The target is a bacterial stress responsive protein.

Target sequence: MLKHIVLWKIKNEFQGVPKYQLIQEFKEKLERLPELISDIIHLQVFVNFEGEGEQFCDICLFSIHADRDSLKRYDAHPEHQKVLSFAKNIVTERRVVDALS

Starting antibody Fv, numbered sequentially along each chain: VH: QVQLVQSGAEVVKPGASVKVSCKASGYDFTWYLMHWVRQAPGQGLEWIGSINAGDGKTNYAQKFQGRATLTVDTSISTAYMELSRLRSDDTAVYYCTRLDTLSGSSTLVWGKGTTVTVSS VL: DIVMTQTPLSLSVTPGQPASISCKSSQSLNEYSREYRLSWYLQKPGQSPQSLIYKLSNRVSGVPDRFSGSGSGTDFTLKISRVEAEDVGVYYCGQRVNKRITFGSGTKVEIK

This is the structural model for those sequences.
Amino acid sequence: MLKHIVLWKIKNEFQGVPKYQLIQEFKEKLERLPELISDIIHLQVFVNFEGEGEQFCDICLFSIHADRDSLKRYDAHPEHQKVLSFAKNIVTERRVVDALS
Amino acid sequence: QVQLVQSGAEVVKPGASVKVSCKASGYDFTWYLMHWVRQAPGQGLEWIGSINAGDGKTNYAQKFQGRATLTVDTSISTAYMELSRLRSDDTAVYYCTRLDTLSGSSTLVWGKGTTVTVSS
Amino acid sequence: DIVMTQTPLSLSVTPGQPASISCKSSQSLNEYSREYRLSWYLQKPGQSPQSLIYKLSNRVSGVPDRFSGSGSGTDFTLKISRVEAEDVGVYYCGQRVNKRITFGSGTKVEIK
């Protein structure tokens, strides 16, 4: 199985919407994906609890896919692309780990 | 706050069709599936189908394939369920329901239901 | 399609006593199905169904800790450690797979 881990930093504000609300909206949009995309075996979203400073990210996605081809179908899926379009407006940093195990 | 407001009770004759509406508010309507579930008097919950409010794609339970039609009107954030060729055993409360986003859960937010009575 | 078989169909419980409801799926679920797929609902008399448990064992906010969900493979259980008058209603298990939902037949819980 392929494990997909993504960490993001989020803007402090976008079009009058404060950071905490941007994070909540992003979390909700990510959490709907398992209902829509069959290539997701597992999906979980974590939000930064209390960490402050440059070493901390704001939100994390952990997902599990069957293999590399399944992850590619997930990446290209229209519902995932919809989330990417939303994320482009609010993300300032993105880091990824893909692991086989 | 997510709200699902359903249309009022219907009394229809056998062989006719019925169309139930579900007006959604408090969330991004085109981002979610809308599910339809019915419950005949004294019976359990029965899934009818789902529609993706963003692209209109549908999935139906085999029992309802060919009789149920799910649609959306995104300009008014409303989902519709139409059931044709009604029989007396289609008498039920019809619910719309939507995925709750708690931790990627399969929990649901439910409308209050629309009673459809098929009477000769 | 997956079939969810629920037993018993009804329970009469003395207040304060435990209750246990079984739900069995027609197909084995993999180890990750509990993260997406199995929920428990309560329908109180005259009301719409409401969610109790999601992802096998997670209580919805506000649900008392006397409710617990468990299981694996094809066998799932909802337990109520001490049944109270407010717990009366019909309990359903439900599974969501690939844009579809399958419900169990329901278990009516009454106070005797």

All structures and effects here are computed, so every outcome compares predictions rather than measurements.

## Round 1: Heavy position 54

What does heavy G54W do in CDR-H2? Predicted affinity falls sharply. The glycine only grazes target K82, and with tryptophan no reliable binding arrangement emerges. The large ring may not fit, or the loop may need glycine's flexibility. The starting design remains the incumbent.

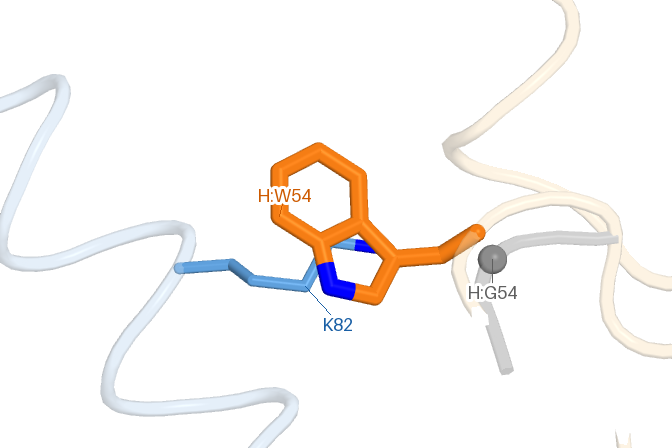
Heavy G54W by target K82, with the old side chain gray, the new one orange and target residues blue. These views use one predicted model apiece and draw its polar contacts as dashes; only those that persist from model to model count as bonds in the text.

## Round 2: Light position 37

How does light R37I fare in CDR-L1? It scores far below the incumbent and is dropped. Arginine sits by target I40, while the variant cannot be placed with confidence. Isoleucine's side chain cannot donate hydrogen bonds, which may matter beside this target loop.

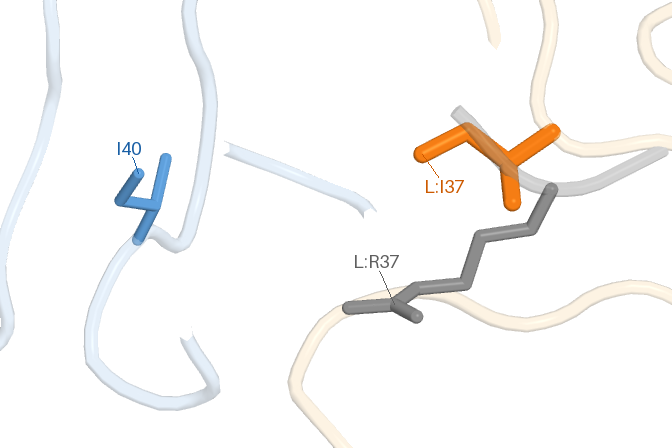
Light R37I beside target I40.

## Round 3: Heavy position 33

What follows from heavy L33E in CDR-H1? It is predicted to be very harmful and is discarded. Leucine rests against E35 and L36 on a target helix; with glutamate, the complex becomes uncertain. The mutation probably trades hydrophobic contact for repulsion between two acids.

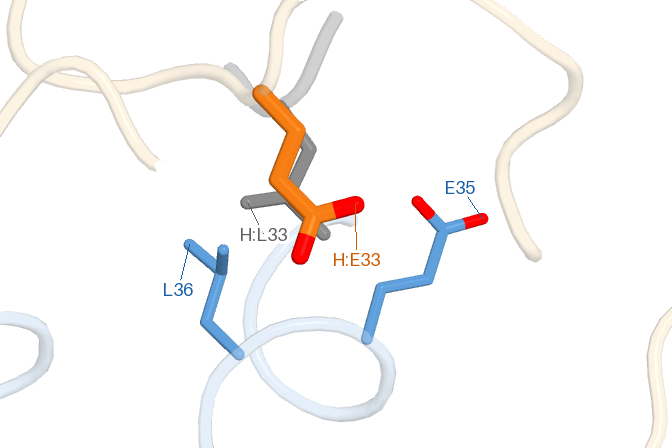
Heavy L33E with target E35 and L36.

## Round 4: Heavy position 101

How does heavy T101D affect CDR-H3? It is predicted to weaken binding greatly, so the incumbent stays. Threonine brushes target K27, E28 and E31, whereas the variant finds no convincing fit. The two glutamates plausibly repel the added negative charge.

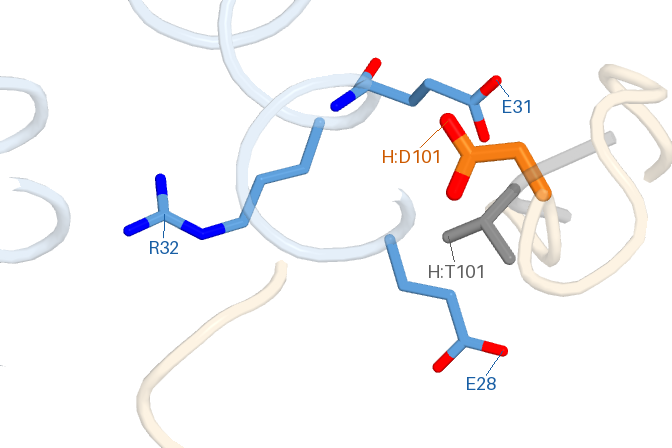
Heavy T101D, laid onto the earlier design's pose, with target E28, E31 and R32.

## Round 5: Heavy position 100

What about heavy D100R, one residue earlier? Predicted affinity rises, giving a new incumbent. Neither side chain touches the target consistently, and light Y32 loses contact with target M1, so contacts do not explain the gain. A positive charge may suit the acidic residues facing CDR-H3.

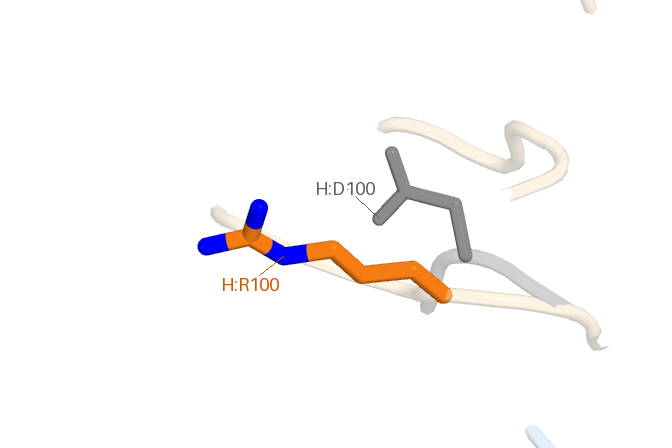
Heavy D100R, with no target residue close enough to draw.

## Round 6: Heavy 103, light 33 and 38

What results from heavy S103G + light S33K + light L38F? The trio comes out ahead in the prediction and is kept. Heavy 103 still skims target K27 and now E31 too, light 33 stays at the edge of target I41, and light 38 has no lasting contact. Light R37 shifts a hydrogen bond from the backbone of target I40 to that of P34. No single mutation can be credited.

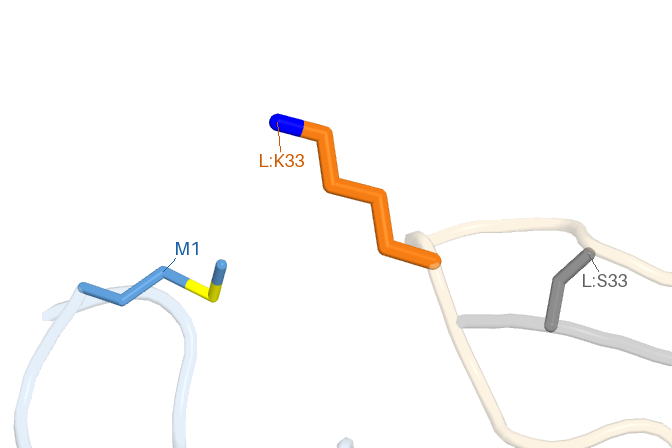
Light S33K near target M1, with the old binder laid onto the new pose.

## Round 7: Heavy position 102

What does heavy L102S change in CDR-H3? It scores level with the incumbent and is not adopted. Leucine lightly touches target E28 and E31, and serine only E31. Hydrophobic bulk seems to add little beside these acids.

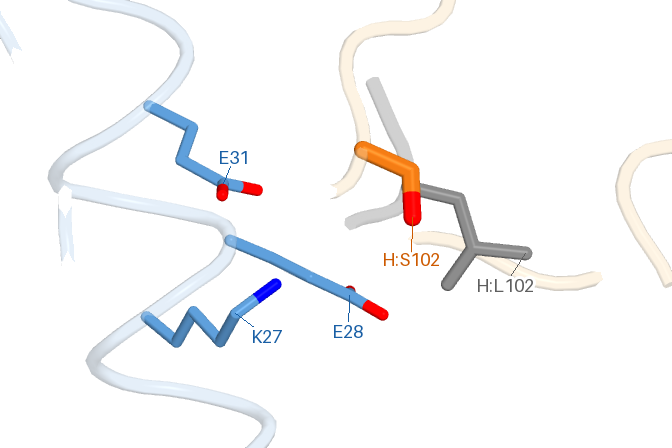
Heavy L102S with target K27, E28 and E31.

## Round 8: Heavy position 31

How does heavy W31D fare in CDR-H1? Predicted affinity falls steeply, and the incumbent stands. Tryptophan nestles among the target's helical residues K29, R32, K82, V83 and F86, with a backbone hydrogen bond to R32. With aspartate, no dependable complex is modelled. Despite the positive charges nearby, a small acid apparently cannot replace the ring's broad contact.

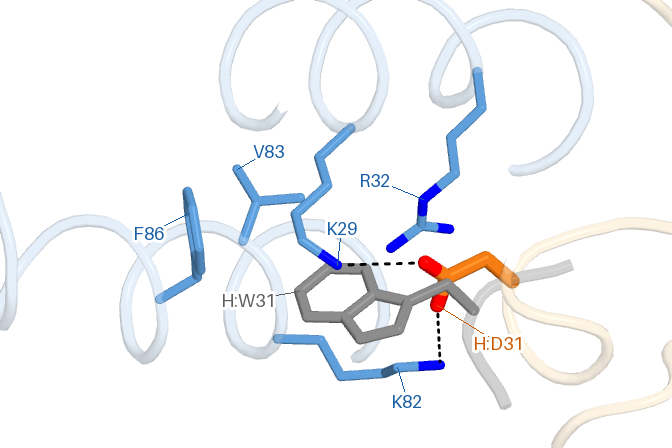
Heavy W31D among target K29, R32, K82, V83 and F86.

## Round 9: Heavy positions 32 and 103

What happens with heavy Y32K + heavy G103S? The pair comes out far behind in the prediction and is dropped. Tyrosine lies against target R32 and glycine grazes target K27 and E31, but the variant's placement is unresolved. Earlier designs tolerated heavy S103, so lysine facing an arginine is the likelier cause, though it is not tested alone.

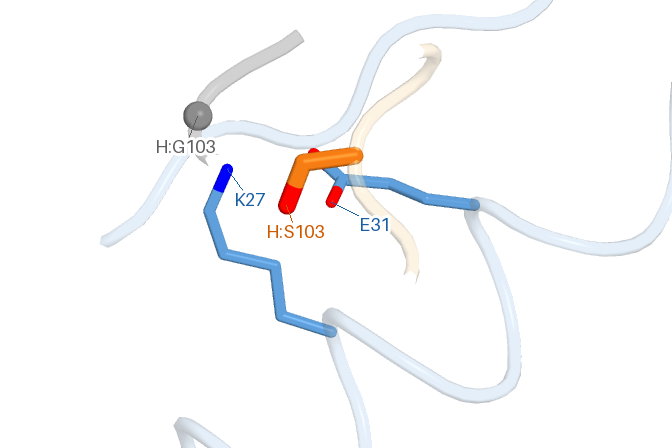
Heavy G103S, laid onto the earlier design's pose, with target K27 and E31.

## Round 10: Light positions 34 and 36

What does light R34Y + light Y36D do to CDR-L1? The pair is predicted to strengthen binding and becomes the incumbent. Position 34 gives up its contacts, including hydrogen bonds to the backbone of target S38 and I40. Position 36, previously unengaged, now lies against target H42 and hydrogen-bonds to it and to the L43 backbone.

Nearby, light E35 loses its bond to target H42, light Y32 gains contact with target I41, and light R37 regains the target I40 backbone. Aspartate seems well suited to the donors on this strand, but the gain belongs to the pair.

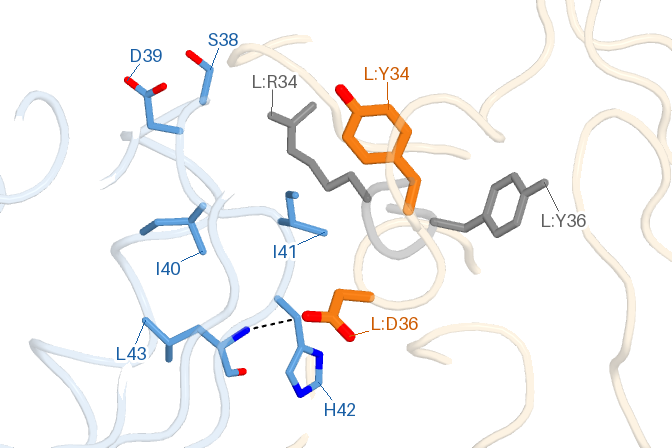
Light R34Y + light Y36D along target S38 to L43.

## Round 11: Heavy position 30

What is the effect of heavy T30G in CDR-H1? It is predicted to be harmless, but brings no gain and is not kept. Both residues hydrogen-bond to target K82 through their backbone, which likely makes the side chain dispensable.

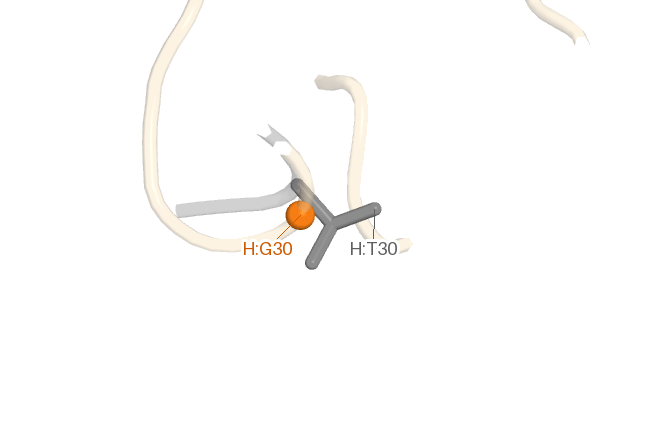
Heavy T30G, with no target residue near enough to show.

## Round 12: Light position 33

How does light K33I compare? Predicted affinity holds steady, and lysine stays. Either residue just reaches target I41. Light Y32 gains contacts with target H42 and I64, while light D36 loses its bond to the target L43 backbone; these shifts may cancel.

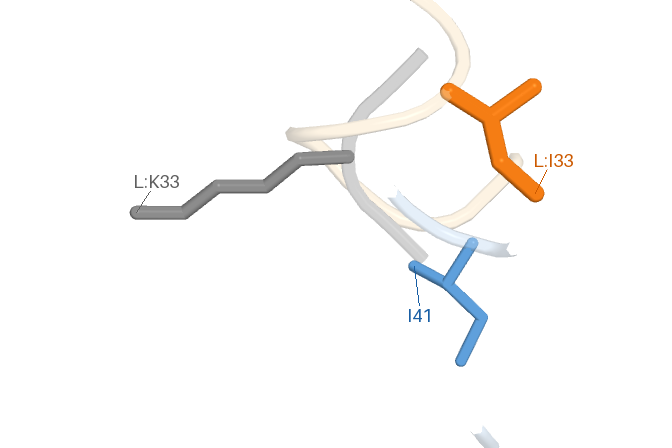
Light K33I beside target I41, with the old binder laid onto the new pose.

## Round 13: Heavy 102 and light 37

What comes of heavy L102Y + light R37Y? The variant scores far below the incumbent and is discarded. Heavy 102 remains in marginal contact with target E28. Light R37 hydrogen-bonds to the backbone of target P34, I40 and I41; tyrosine keeps only the I40 bond and leans on P34. Light D36 also loses its bond to target L43. Together with round 2, this suggests arginine's multiple donors matter, although heavy L102Y may share the blame.

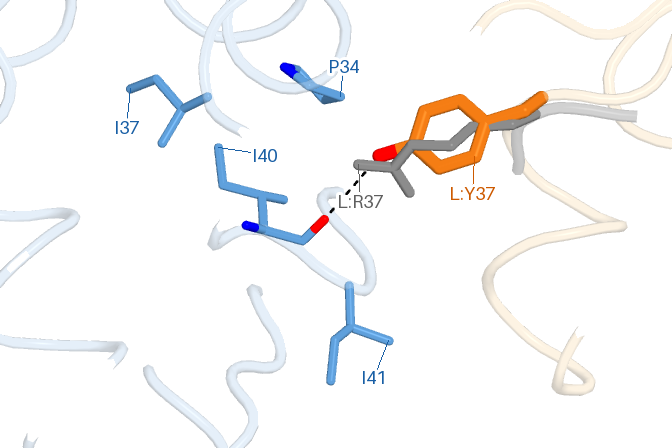
Light R37Y with target P34, I37, I40 and I41.

## Round 14: Light position 35

What does light E35K do in CDR-L1? It is predicted to be helpful and joins the incumbent. Neither residue holds a persistent target contact. Light Y32 gains target H42 and I64, but it did so in round 12 without net benefit. Removing an acid next to light D36 may help settle the loop.

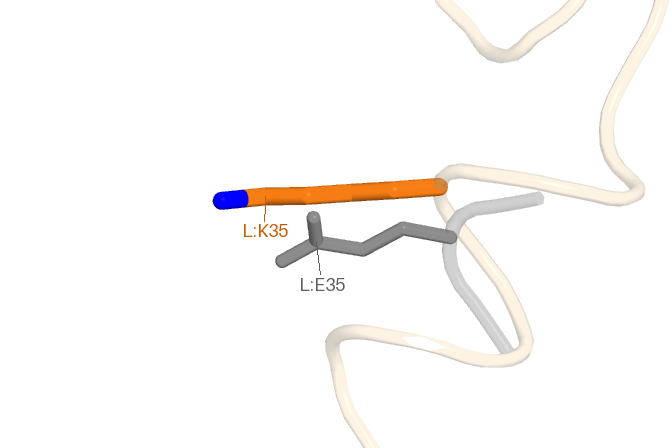
Light E35K, with no target residue within drawing range.

## Round 15: Light position 96

How does light R96Q fare in CDR-L3? The prediction shows a tie, so arginine remains. Arginine only skirts target E35, while glutamine hydrogen-bonds to it. The new bond perhaps just offsets the lost charge attraction.

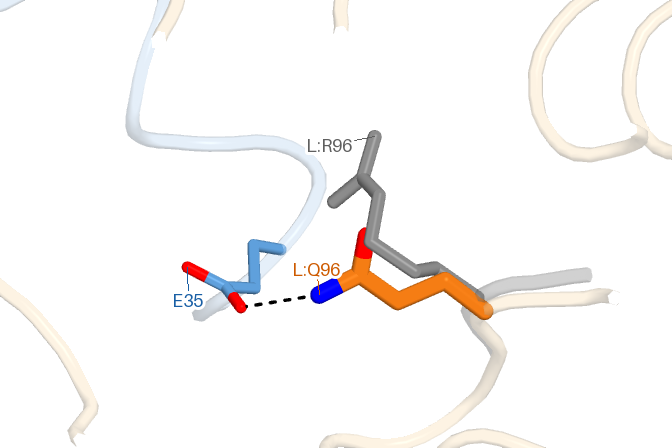
Light R96Q beside target E35.

## Round 16: Light position 32

What follows from light Y32W in CDR-L1? Predicted affinity is essentially unchanged, and the incumbent stays. Tyrosine contacts target M1, H42 and I64. Tryptophan loses M1, keeps the other two and hydrogen-bonds to H42, while light R37 gains a bond to the target P34 backbone. Either ring appears to suit this surface.

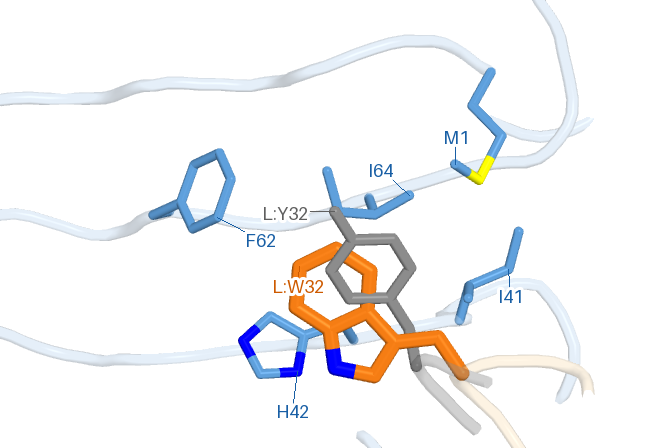
Light Y32W with target M1, I41, H42, F62 and I64.

## The design and its target

The best design comes from round 14 and scores far above the start, with a confidently predicted interface. It carries heavy D100R + S103G and light S33K + R34Y + E35K + Y36D + L38F.

Final sequence: VH: QVQLVQSGAEVVKPGASVKVSCKASGYDFTWYLMHWVRQAPGQGLEWIGSINAGDGKTNYAQKFQGRATLTVDTSISTAYMELSRLRSDDTAVYYCTRLRTLGGSSTLVWGKGTTVTVSS VL: DIVMTQTPLSLSVTPGQPASISCKSSQSLNEYKYKDRFSWYLQKPGQSPQSLIYKLSNRVSGVPDRFSGSGSGTDFTLKISRVEAEDVGVYYCGQRVNKRITFGSGTKVEIK

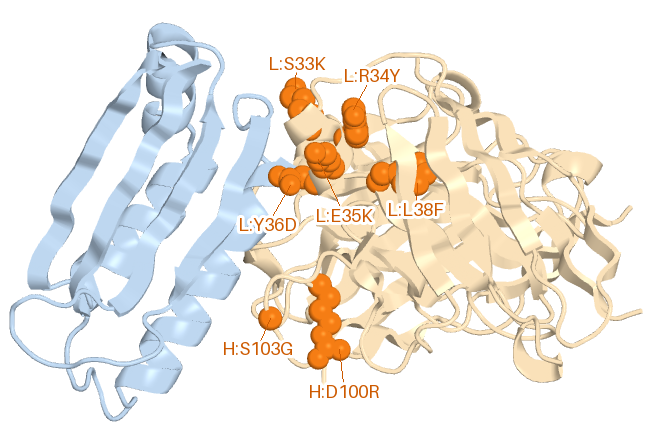
The final complex, with the target pale blue, the binder pale orange and side chains that differ from the start as orange spheres.

On the target's helices, the predictions favor a large aromatic at heavy 31, hydrophobic leucine at heavy 33 and probably tyrosine at heavy 32. Heavy D28, H35 and N52 add polar links to target K29, E35 and E79, respectively, though none of these is tested.

Along the target's loop and strands, they favor arginine at light 37 for backbone hydrogen bonds, an aromatic at light 32, and aspartate at light 36, tested only with light R34Y. Just outside the interface, positive residues are preferred over acids at heavy 100 and light 35.

The predictions argue against acids at heavy 31, 33 and 101, tryptophan in place of heavy G54, and replacing light R37 with isoleucine or, probably, tyrosine. Heavy 30 and 102 and light 33 and 96 each tolerate the one substitution tested alone, with no predicted gain.